Antibody variants against a bacterial FAD-binding FR-type domain-containing protein

Our target is a bacterial FAD-binding FR-type domain-containing protein: MSSAAAAGNPWANPYLIQSATIVEKIREAEDIDTYRLRFVDEQVRRSYRFAAGQFNMVYLFGVGEVAISIVSDPDEPESLDHTIRVVGRVTKAIADLKPGDVLGIRGPFPERSSAQARGTLHEGF

Our starting antibody Fv, with VH and VL each numbered sequentially, is: VH: QVQLVQSGAEVKKPGASVKVSCKASGYTFTKRTINWVRQATGQGLEWMGWITPKSGKTGYAQKFQGRVTMTRNTSISTAYMELSSLRSEDTAVYYCARGYGDSGDSGFGYWGQGTTVTVSS VL: QSVLTQPPSVSAAPGQKVTISCSGSSSNIGEYYVSWYQQLPGTAPKLLIYDDNKRPSGIPDRFSGSKSGTSATLGITGLQTGDEADYYCGTDDSSFIIWKVFGGGTKLTVL

Predicted complex (target, then binder):
């Protein structure tokens, strides 16, 4: 996040969950889909920025959240894509959603080098 | 019956690259993710990443980010894993694997026979 | 070192019962499905259990899986000499981006 984005920006607190509508659900393979998301709030949508390799916490209200890489183009930041495998209870519940349903997003959270990624994730939030 | 048949053993020098193939049969190749897992001699299993054959999207383990490239050719139902800048610790058996039934990737029910890659100077 | 901890070895006599543990955390076993694999010497792993406690077709019911909290257990009853193998647990972990992890393996000896 840039310093201008942090001042008066809805992304200044990365722990706040922002609502995003599923605009499109693209079947990649059996039990793996890409979710194209659009933030509900226009200010949030226009100000959201991320870098390649970053991830969000993808939240399903009443169920839980999971850490998922951002797979869309950071140079087109109003388009936000997550590819999600069905691997547990939360991701299975996400897979039951349809276009028009809402997910929560918090982030983005920084990428890690392969040598150090495991040791610093919990420290950086 | 689902089968995954891999390319043969490779011997490489440090700094080279290797490309292992995995030919799938017995199911619709574009409907299931292919995962890659390696196992060094006398060691455990280490997940490397996945590819969705329909669109070619990939997810890599952070350890391999920047060194691994996973691709496919859907016309011949074949997935590929290429590992570059090889080191002696990359000596391992490399497997392709696919999820069982409708469980997705939570359990790998189908495995290739394995491809031994030896990196020696 | 694996984020999932298994005992390095277990042993039991033919016909007996053995359990193999897989200890993890809330970021893996506590949140995601667990699978179990048998690996005979010189062969690829074979799926025994998926989705915590389900058996693929062809796996006899003397193999069972269970999970409690952040630990999973593979149970094998009626041990046979052919069960002598390495056994691995596997799941996803989300201490980083979600990715597959495996336990370090347990060598089962049938005495």
């Amino acid at each position: 996040m840039s310093s201008a984005a942090a001042a008066g920006n809805p992304w200044a607190n990365p722990y706040l969950i922002q609502s995003a509508t599923i605009v499109e659900k693209i079947r990649e393979a059996e039990d793996i889909d890409t979710y194209r998301l659009r933030f509900v709030d226009e200010q949030v949508r226009r100000s959201y920025r991320f870098a390649a390799g970053q991830f969000n916490m993808v939240y399903l209200f009443g169920v839980g959240e999971v850490a998922i890489s951002i797979v869309s183009d950071p140079d087109e930041p109003e388009s936000l894509d997550h590819t999600i495998r069905v691997v547990g209870r939360v991701t299975k519940a996400i897979a039951d959603l349809k276009p028009g349903d809402v997910l929560g997003i918090r982030g983005p959270f920084p990428e890690r080098s392969s040598a150090q990624a495991r040791g610093t994730l919990h420290e950086g939030f | 019956q689902v089968q995954l048949v891999q390319s043969g053993a490779e011997v490489k020098k440090p700094g080279a690259s290797v490309k292992v193939s995995c030919k799938a049969s017995g199911y619709t190749f574009t409907k299931r993710t292919i995962n890659w897992v390696r196992q060094a001699t006398g060691q455990g299993l280490e997940w490397m990443g996945w590819i969705t054959p329909k669109s070619g999207k990939t997810g890599y383990a952070q350890k391999f980010q920047g060194r691994v490239t996973m691709t496919r050719n859907t016309s011949i139902s074949t997935a590929y894993m290429e590992l570059s800048s090889l080191r002696s610790e990359d000596t391992a058996v490399y497997y392709c694997a696919r999820g069982y039934g409708d469980s997705g990737d939570s359990g790998f029910g189908y495995w290739g026979q394995g491809t031994t890659v030896t990196v020696s100077s | 070192q694996s984020v999932l901890t298994q005992p390095p070895s277990v042993s039991a006599a033919p016909g007996q019962k053995v359990t193999i543990s897989c200890s993890g955390s809330s970021s893996n076993i506590g949140e995601y499905y667990v699978s179990w694999y048998q690996q005979l010497p010189g062969t690829a792993p074979k799926l025994l259990i998926y989705d915590d406690n389900k058996r693929p077709s062809g796996i006899p019911d003397r193999f069972s899986g269970s999970k409690s909290g952040t630990s999973a257990t593979l149970g094998i009853t009626g041990l046979q000499t052919g069960d002598e193998a390495d056994y691995y647990c596997g799941t996803d972990d989300s201490s980083f981006i979600i990715w597959k992890v495996f336990g370090g393996g347990t060598k089962l000896t049938v005495l």

Every structure and every change in binding here is computed by a model, not measured.

Variant 1. With VH T30K, R32T and W50E in place, predicted binding falls. In the baseline, our best design so far, VH W50 lies against target I32, T83 and R85, VH R32 meets target E30, and VH T30 grazes target E28 and A29. The variant cannot be placed reliably. Losing the broad tryptophan ring may matter, but we cannot separate the three edits.

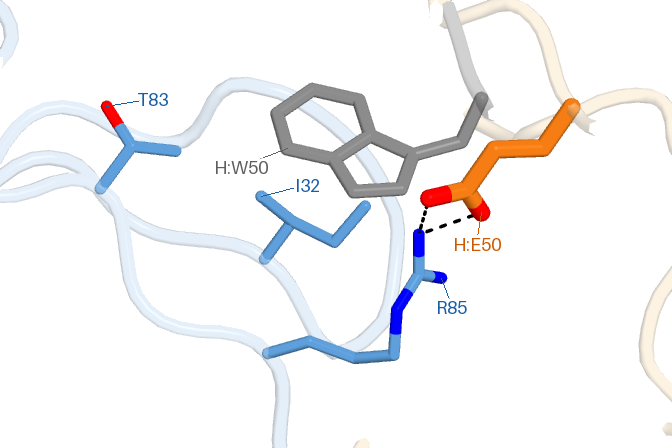
VH W50E beside target I32, T83 and R85, with the old side chain gray, the new one orange and target residues blue. Only one of the repeated predictions is pictured each time, with dashes for its possible hydrogen bonds; the text goes by what most predictions agree on, which may be fewer bonds.

Variant 2. Bottom line on VL Y33F: predicted binding is about the same. Both rings rest against target V87 and G88, and the backbone hydrogen bond to V87 survives. The tyrosine hydroxyl therefore seems dispensable, but removing it earns nothing, and the baseline stays.

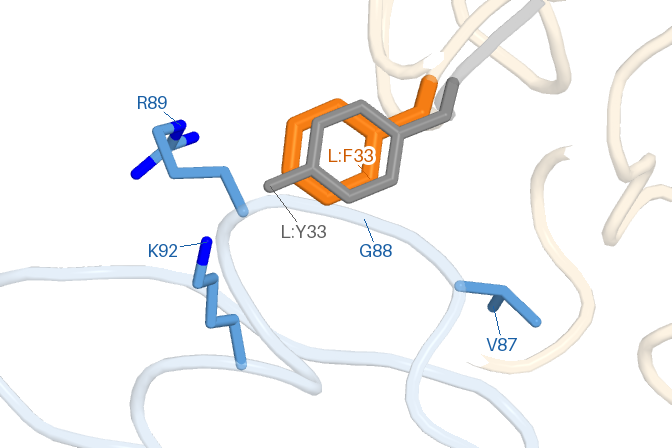
VL Y33F with target V87, G88, R89 and K92.

Variant 3. Carrying VH S106W with VL I97L and I98V, the binder is expected to attach less firmly. In the baseline, VL I97 touches target F55 and S69, while VL I98 touches target V66 and I68 and shares a backbone hydrogen bond with A67. VH S106 only brushes target V87. No dependable pose emerges, so either the reshaped hydrophobic pair or the bulky tryptophan could be responsible.

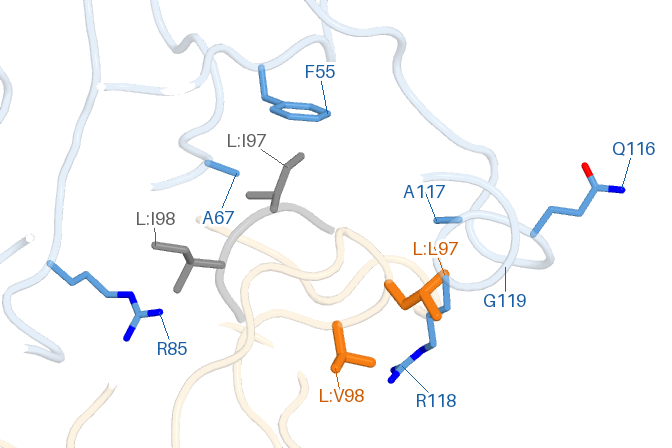
VL I97L and I98V, overlaid on the baseline pose, near target F55, A67, R85 and R118.

Variant 4. With VL D92L installed, the model predicts an inferior binder. The aspartate forms a salt bridge with target R85 and contacts V87. Leucine is similar in shape but uncharged, so although the new pose is uncertain, losing that bridge is the likely cost.

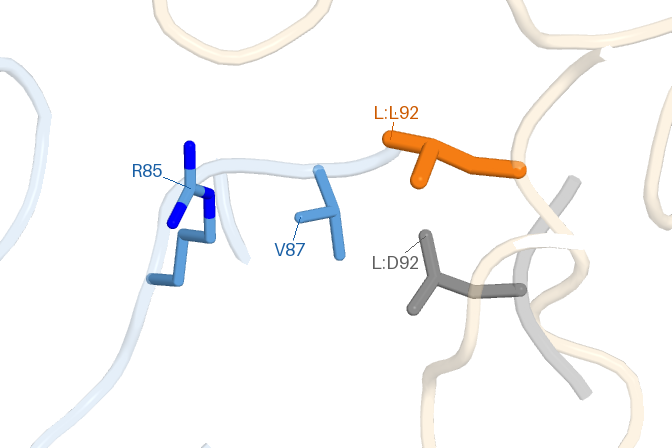
VL D92L with target R85 and V87.

Variant 5. With VL Y32R and F96L in place, modelled binding drops. Two aromatic rings go at once: VL Y32 from target V66 and V87, and VL F96 from target R118. Their flat surfaces may help seat these loops, but we have no trustworthy new contacts to check that against.

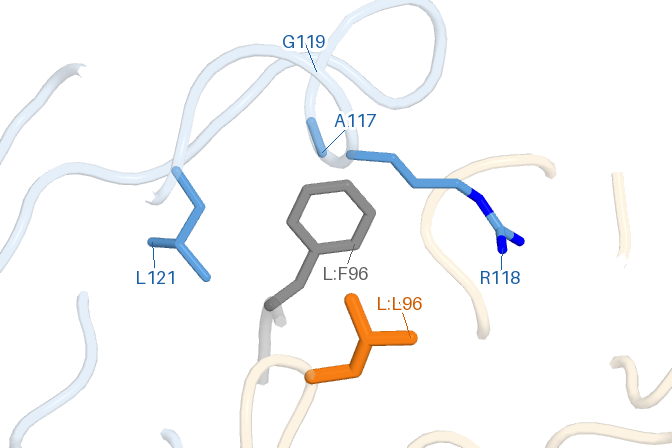
VL F96L, overlaid on the baseline pose, near target A117, R118, G119 and L121.

Variant 6. The bottom line on VH K57N with VL F96E is poorer predicted binding. VH K57 touches target T34 and forms a salt bridge with E28, which neutral asparagine cannot do. Glutamate at VL 96 could in principle pair with target R118, but the model settles on no clear arrangement. Either edit may be at fault.

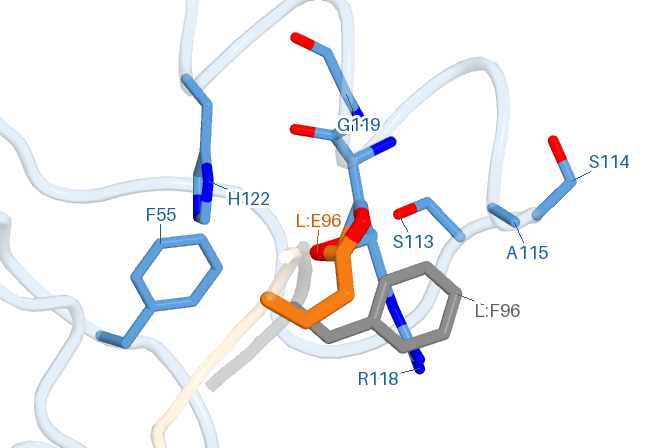
VL F96E near target F55, S114, R118 and H122.

Variant 7. Carrying VL Y33E, the binder is predicted to attach far more firmly. This position trades its contacts with target V87 and G88, backbone hydrogen bond included, for a salt bridge to target K92. Nearby, VL Y32 picks up target G88 and VL I98 picks up target V87, though VH K57 loses its bridge to target E28. Since phenylalanine changes little here, the new charge probably drives the gain. This becomes the baseline.

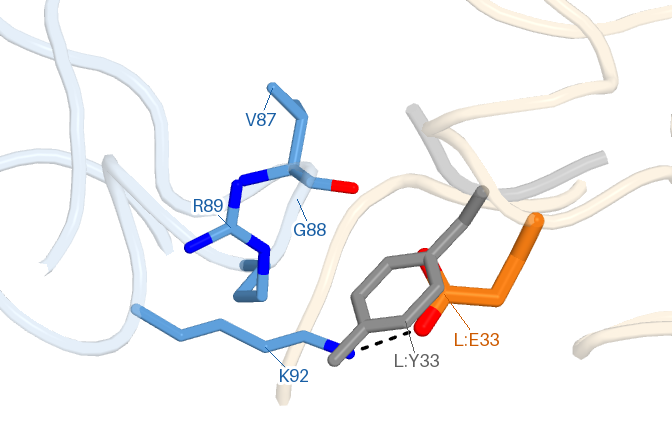
VL Y33E with target V87, G88, R89 and K92.

Variant 8. With VH D105K installed, we get a weaker binder in the prediction. The aspartate only skims target R85, the lysine finds no steady partner, and VH R32 actually gains a salt bridge to target E30. The contacts do not explain the loss, though a positive charge near target R85 may be unwelcome.

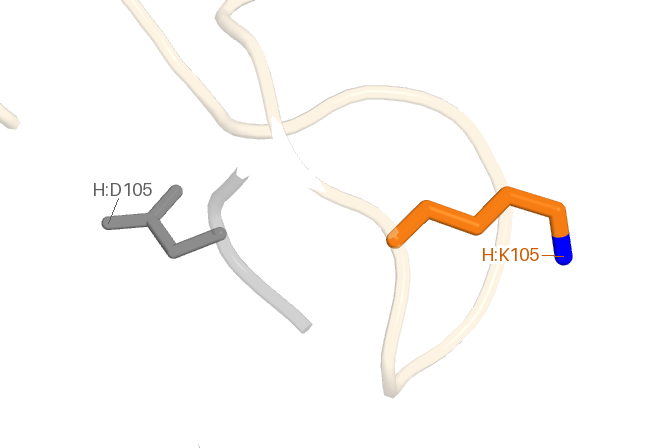
VH D105K, with the baseline binder overlaid on the new pose and no target residue close enough to draw.

Variant 9. With VL S95T, F96Y and I98V in place, predicted binding falls sharply. VL 95 goes from grazing target L121 to hydrogen bonding with S114 and A115. The ring at VL 96 leaves target F55, stays by R112 and gains hydrogen bonds to E111 and S114. VL 98 keeps target V66 and gains a backbone bond to A67, but loses V87. Perhaps the added polar contacts cannot repay the lost hydrophobic ones.

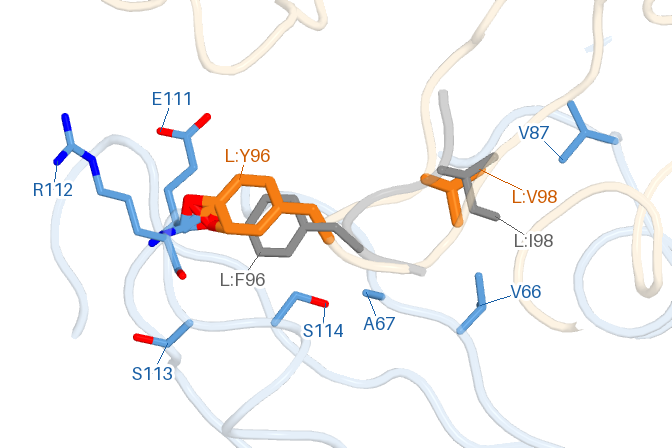
VL F96Y and I98V with target V66, A67, V87, E111, R112 and S114.

Variant 10. Bottom line on VH K57I with VL I97L and K100E: poorer computed binding. Yet VH 57 adds target V71 and T83 to its contact with E28, and VL 97 adds target I68 to F55 and A67. VL 100 swaps a like-charge encounter with target R85 for a salt bridge. The visible cost is that VH W50 comes off target R85, which may matter but does not single out an edit.

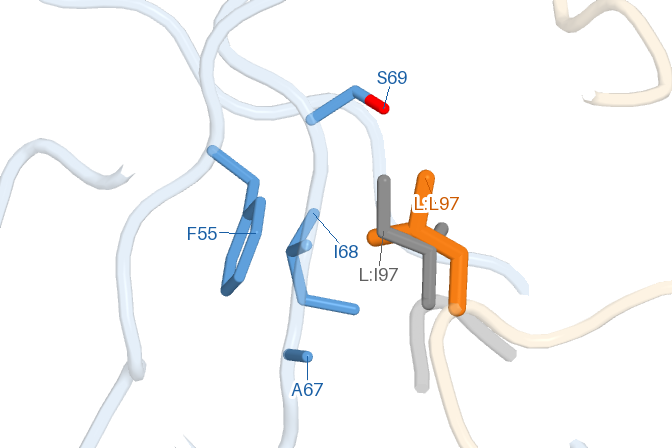
VL I97L with target F55, A67, I68 and S69.

Variant 11. Carrying VH S55R, the binder is expected to hold the target more firmly. Serine offers target E28 a hydrogen bond, whereas the longer arginine forms a salt bridge with it and also lies along I26. That apparently outweighs the nearby positive charge of target R36. Meanwhile VH T52 gains target A29, and VH W50 loses target I32. We carry this edit forward.

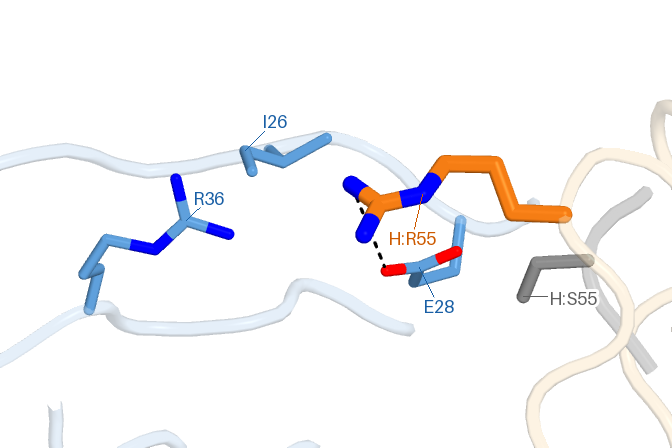
VH S55R with target I26, E28 and R36.

Variant 12. With VH R55T and VL F96N installed, the model gives us a far inferior binder. Threonine has neither the charge nor the reach that VH R55 brings to target E28 and I26. Asparagine removes the VL ring that sits against target F55 and R112. Both losses are plausible causes, but the variant's placement is too uncertain to say more.

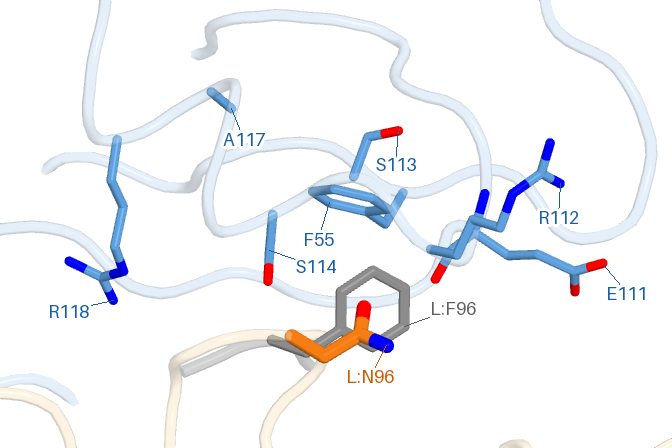
VL F96N near target F55, R112, S114 and R118.

Variant 13. With VH W50E in place on its own, predicted binding falls. Tryptophan covers target T83 and R85, and glutamate instead makes a salt bridge to R85. But the pose shifts: VL E33 loses its bridge to target K92, VL D92 its packing against target V87, and VH Q62 its contact with target E111. The ring seems to position the antibody in a way that a charge pair cannot.

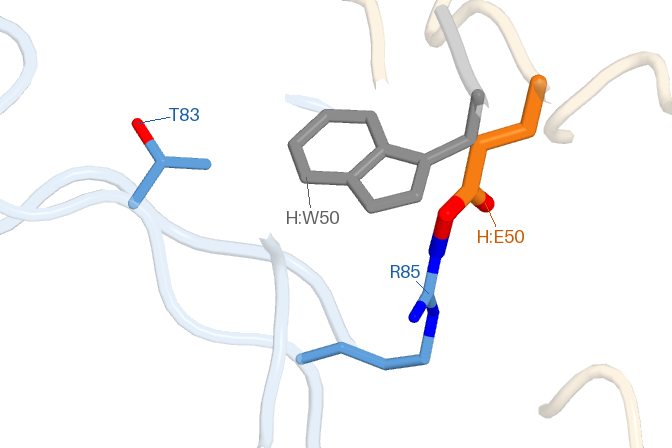
VH W50E with target T83 and R85.

Variant 14. The bottom line on VL S94D and K100P is improved predicted binding. VL 94, previously without a steady partner, now holds target R118 through a salt bridge and a backbone hydrogen bond. Proline at VL 100 removes a positive charge beside target R85 while hardly touching it. Elsewhere, VH W50 regains target I32, VL E31 pairs with target R89, and VL F96 makes a backbone hydrogen bond to target S114. Either edit could help, and both join the baseline.

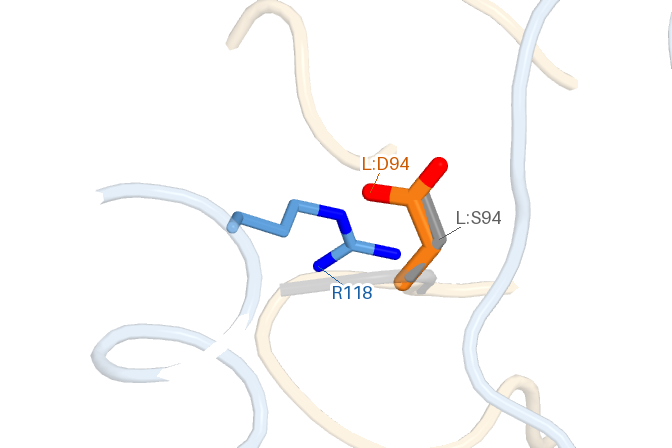
VL S94D with target R118.

Variant 15. Carrying VH K57I and D102S with VL W99E, the binder is predicted to attach more firmly. VH 57 moves from target E28 to V71 and T83, whose methyl groups suit isoleucine. VH 102 loses a faint contact with target E30, VL 99 stays at the fringe of target R85, and VH R32 shifts from target E30 to a salt bridge with D31. Better packing and better charge matching may both contribute. All three edits go forward.

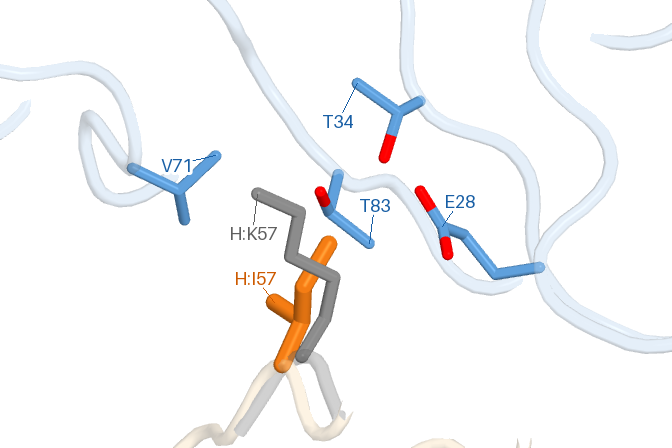
VH K57I with target E28, T34, V71 and T83.

Variant 16. With VH W50R and VL E33R and S95K installed, the prediction is an inferior binder. VH 50 gives up target I32 and T83 and sets a positive charge against R85. VL 33 turns its salt bridge with target K92 into a meeting of like charges, and VL 95 loses its backbone hydrogen bond to target R118. Repulsion is a reasonable explanation, and the baseline stands.

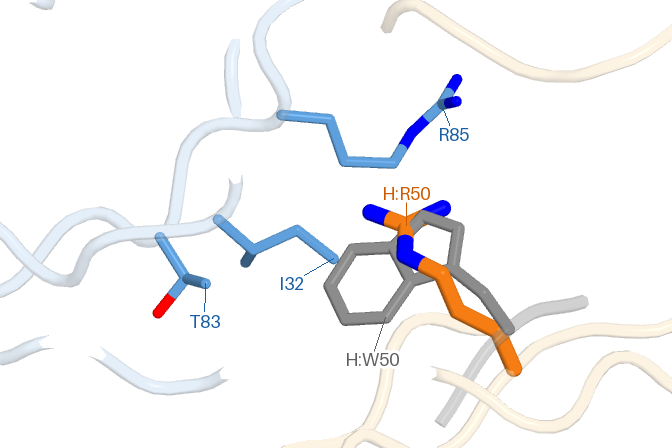
VH W50R with target I32, T83 and R85.

The best design overall is variant 15, predicted to bind far better than the start. It carries VH S55R, K57I and D102S, with VL Y33E, S94D, W99E and K100P.

Its sequence is: VH: QVQLVQSGAEVKKPGASVKVSCKASGYTFTKRTINWVRQATGQGLEWMGWITPKRGITGYAQKFQGRVTMTRNTSISTAYMELSSLRSEDTAVYYCARGYGSSGDSGFGYWGQGTTVTVSS VL: QSVLTQPPSVSAAPGQKVTISCSGSSSNIGEYEVSWYQQLPGTAPKLLIYDDNKRPSGIPDRFSGSKSGTSATLGITGLQTGDEADYYCGTDDDSFIIEPVFGGGTKLTVL

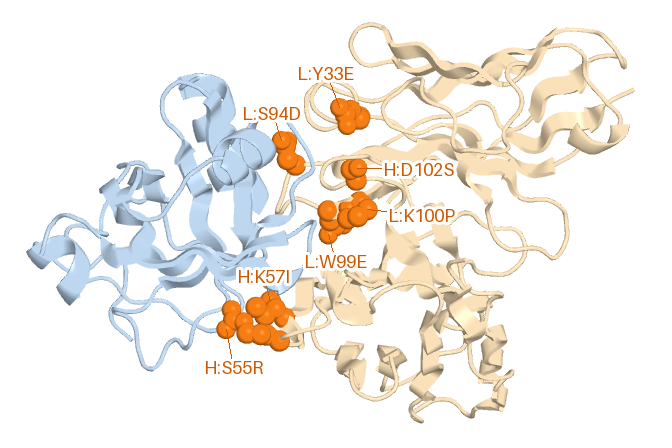
The final complex, with the target pale blue, the binder pale orange and side chains that differ from the start as orange spheres.

So what does this target want? The predictions favor acidic VL side chains facing its basic residues. Single edits support VL E33 opposite target K92 and VL D92 opposite target R85, while support for VL D94 opposite target R118 comes from a paired edit. The target's acidic stretch suits arginine, with VH R55 at target E28 and, less directly tested, VH R32 at target D31.

The predictions also favor keeping tryptophan at VH 50, over target I32, T83 and R85. On evidence from combined edits only, they favor aromatic rings at VL 32 and 96, specifically phenylalanine at the latter, and isoleucines at VL 97 and 98 against target F55 and V66. They argue against placing positive charge near target R85 or K92, and against giving up the packing at VH 50 or VL 96 to 98 just to add a polar contact.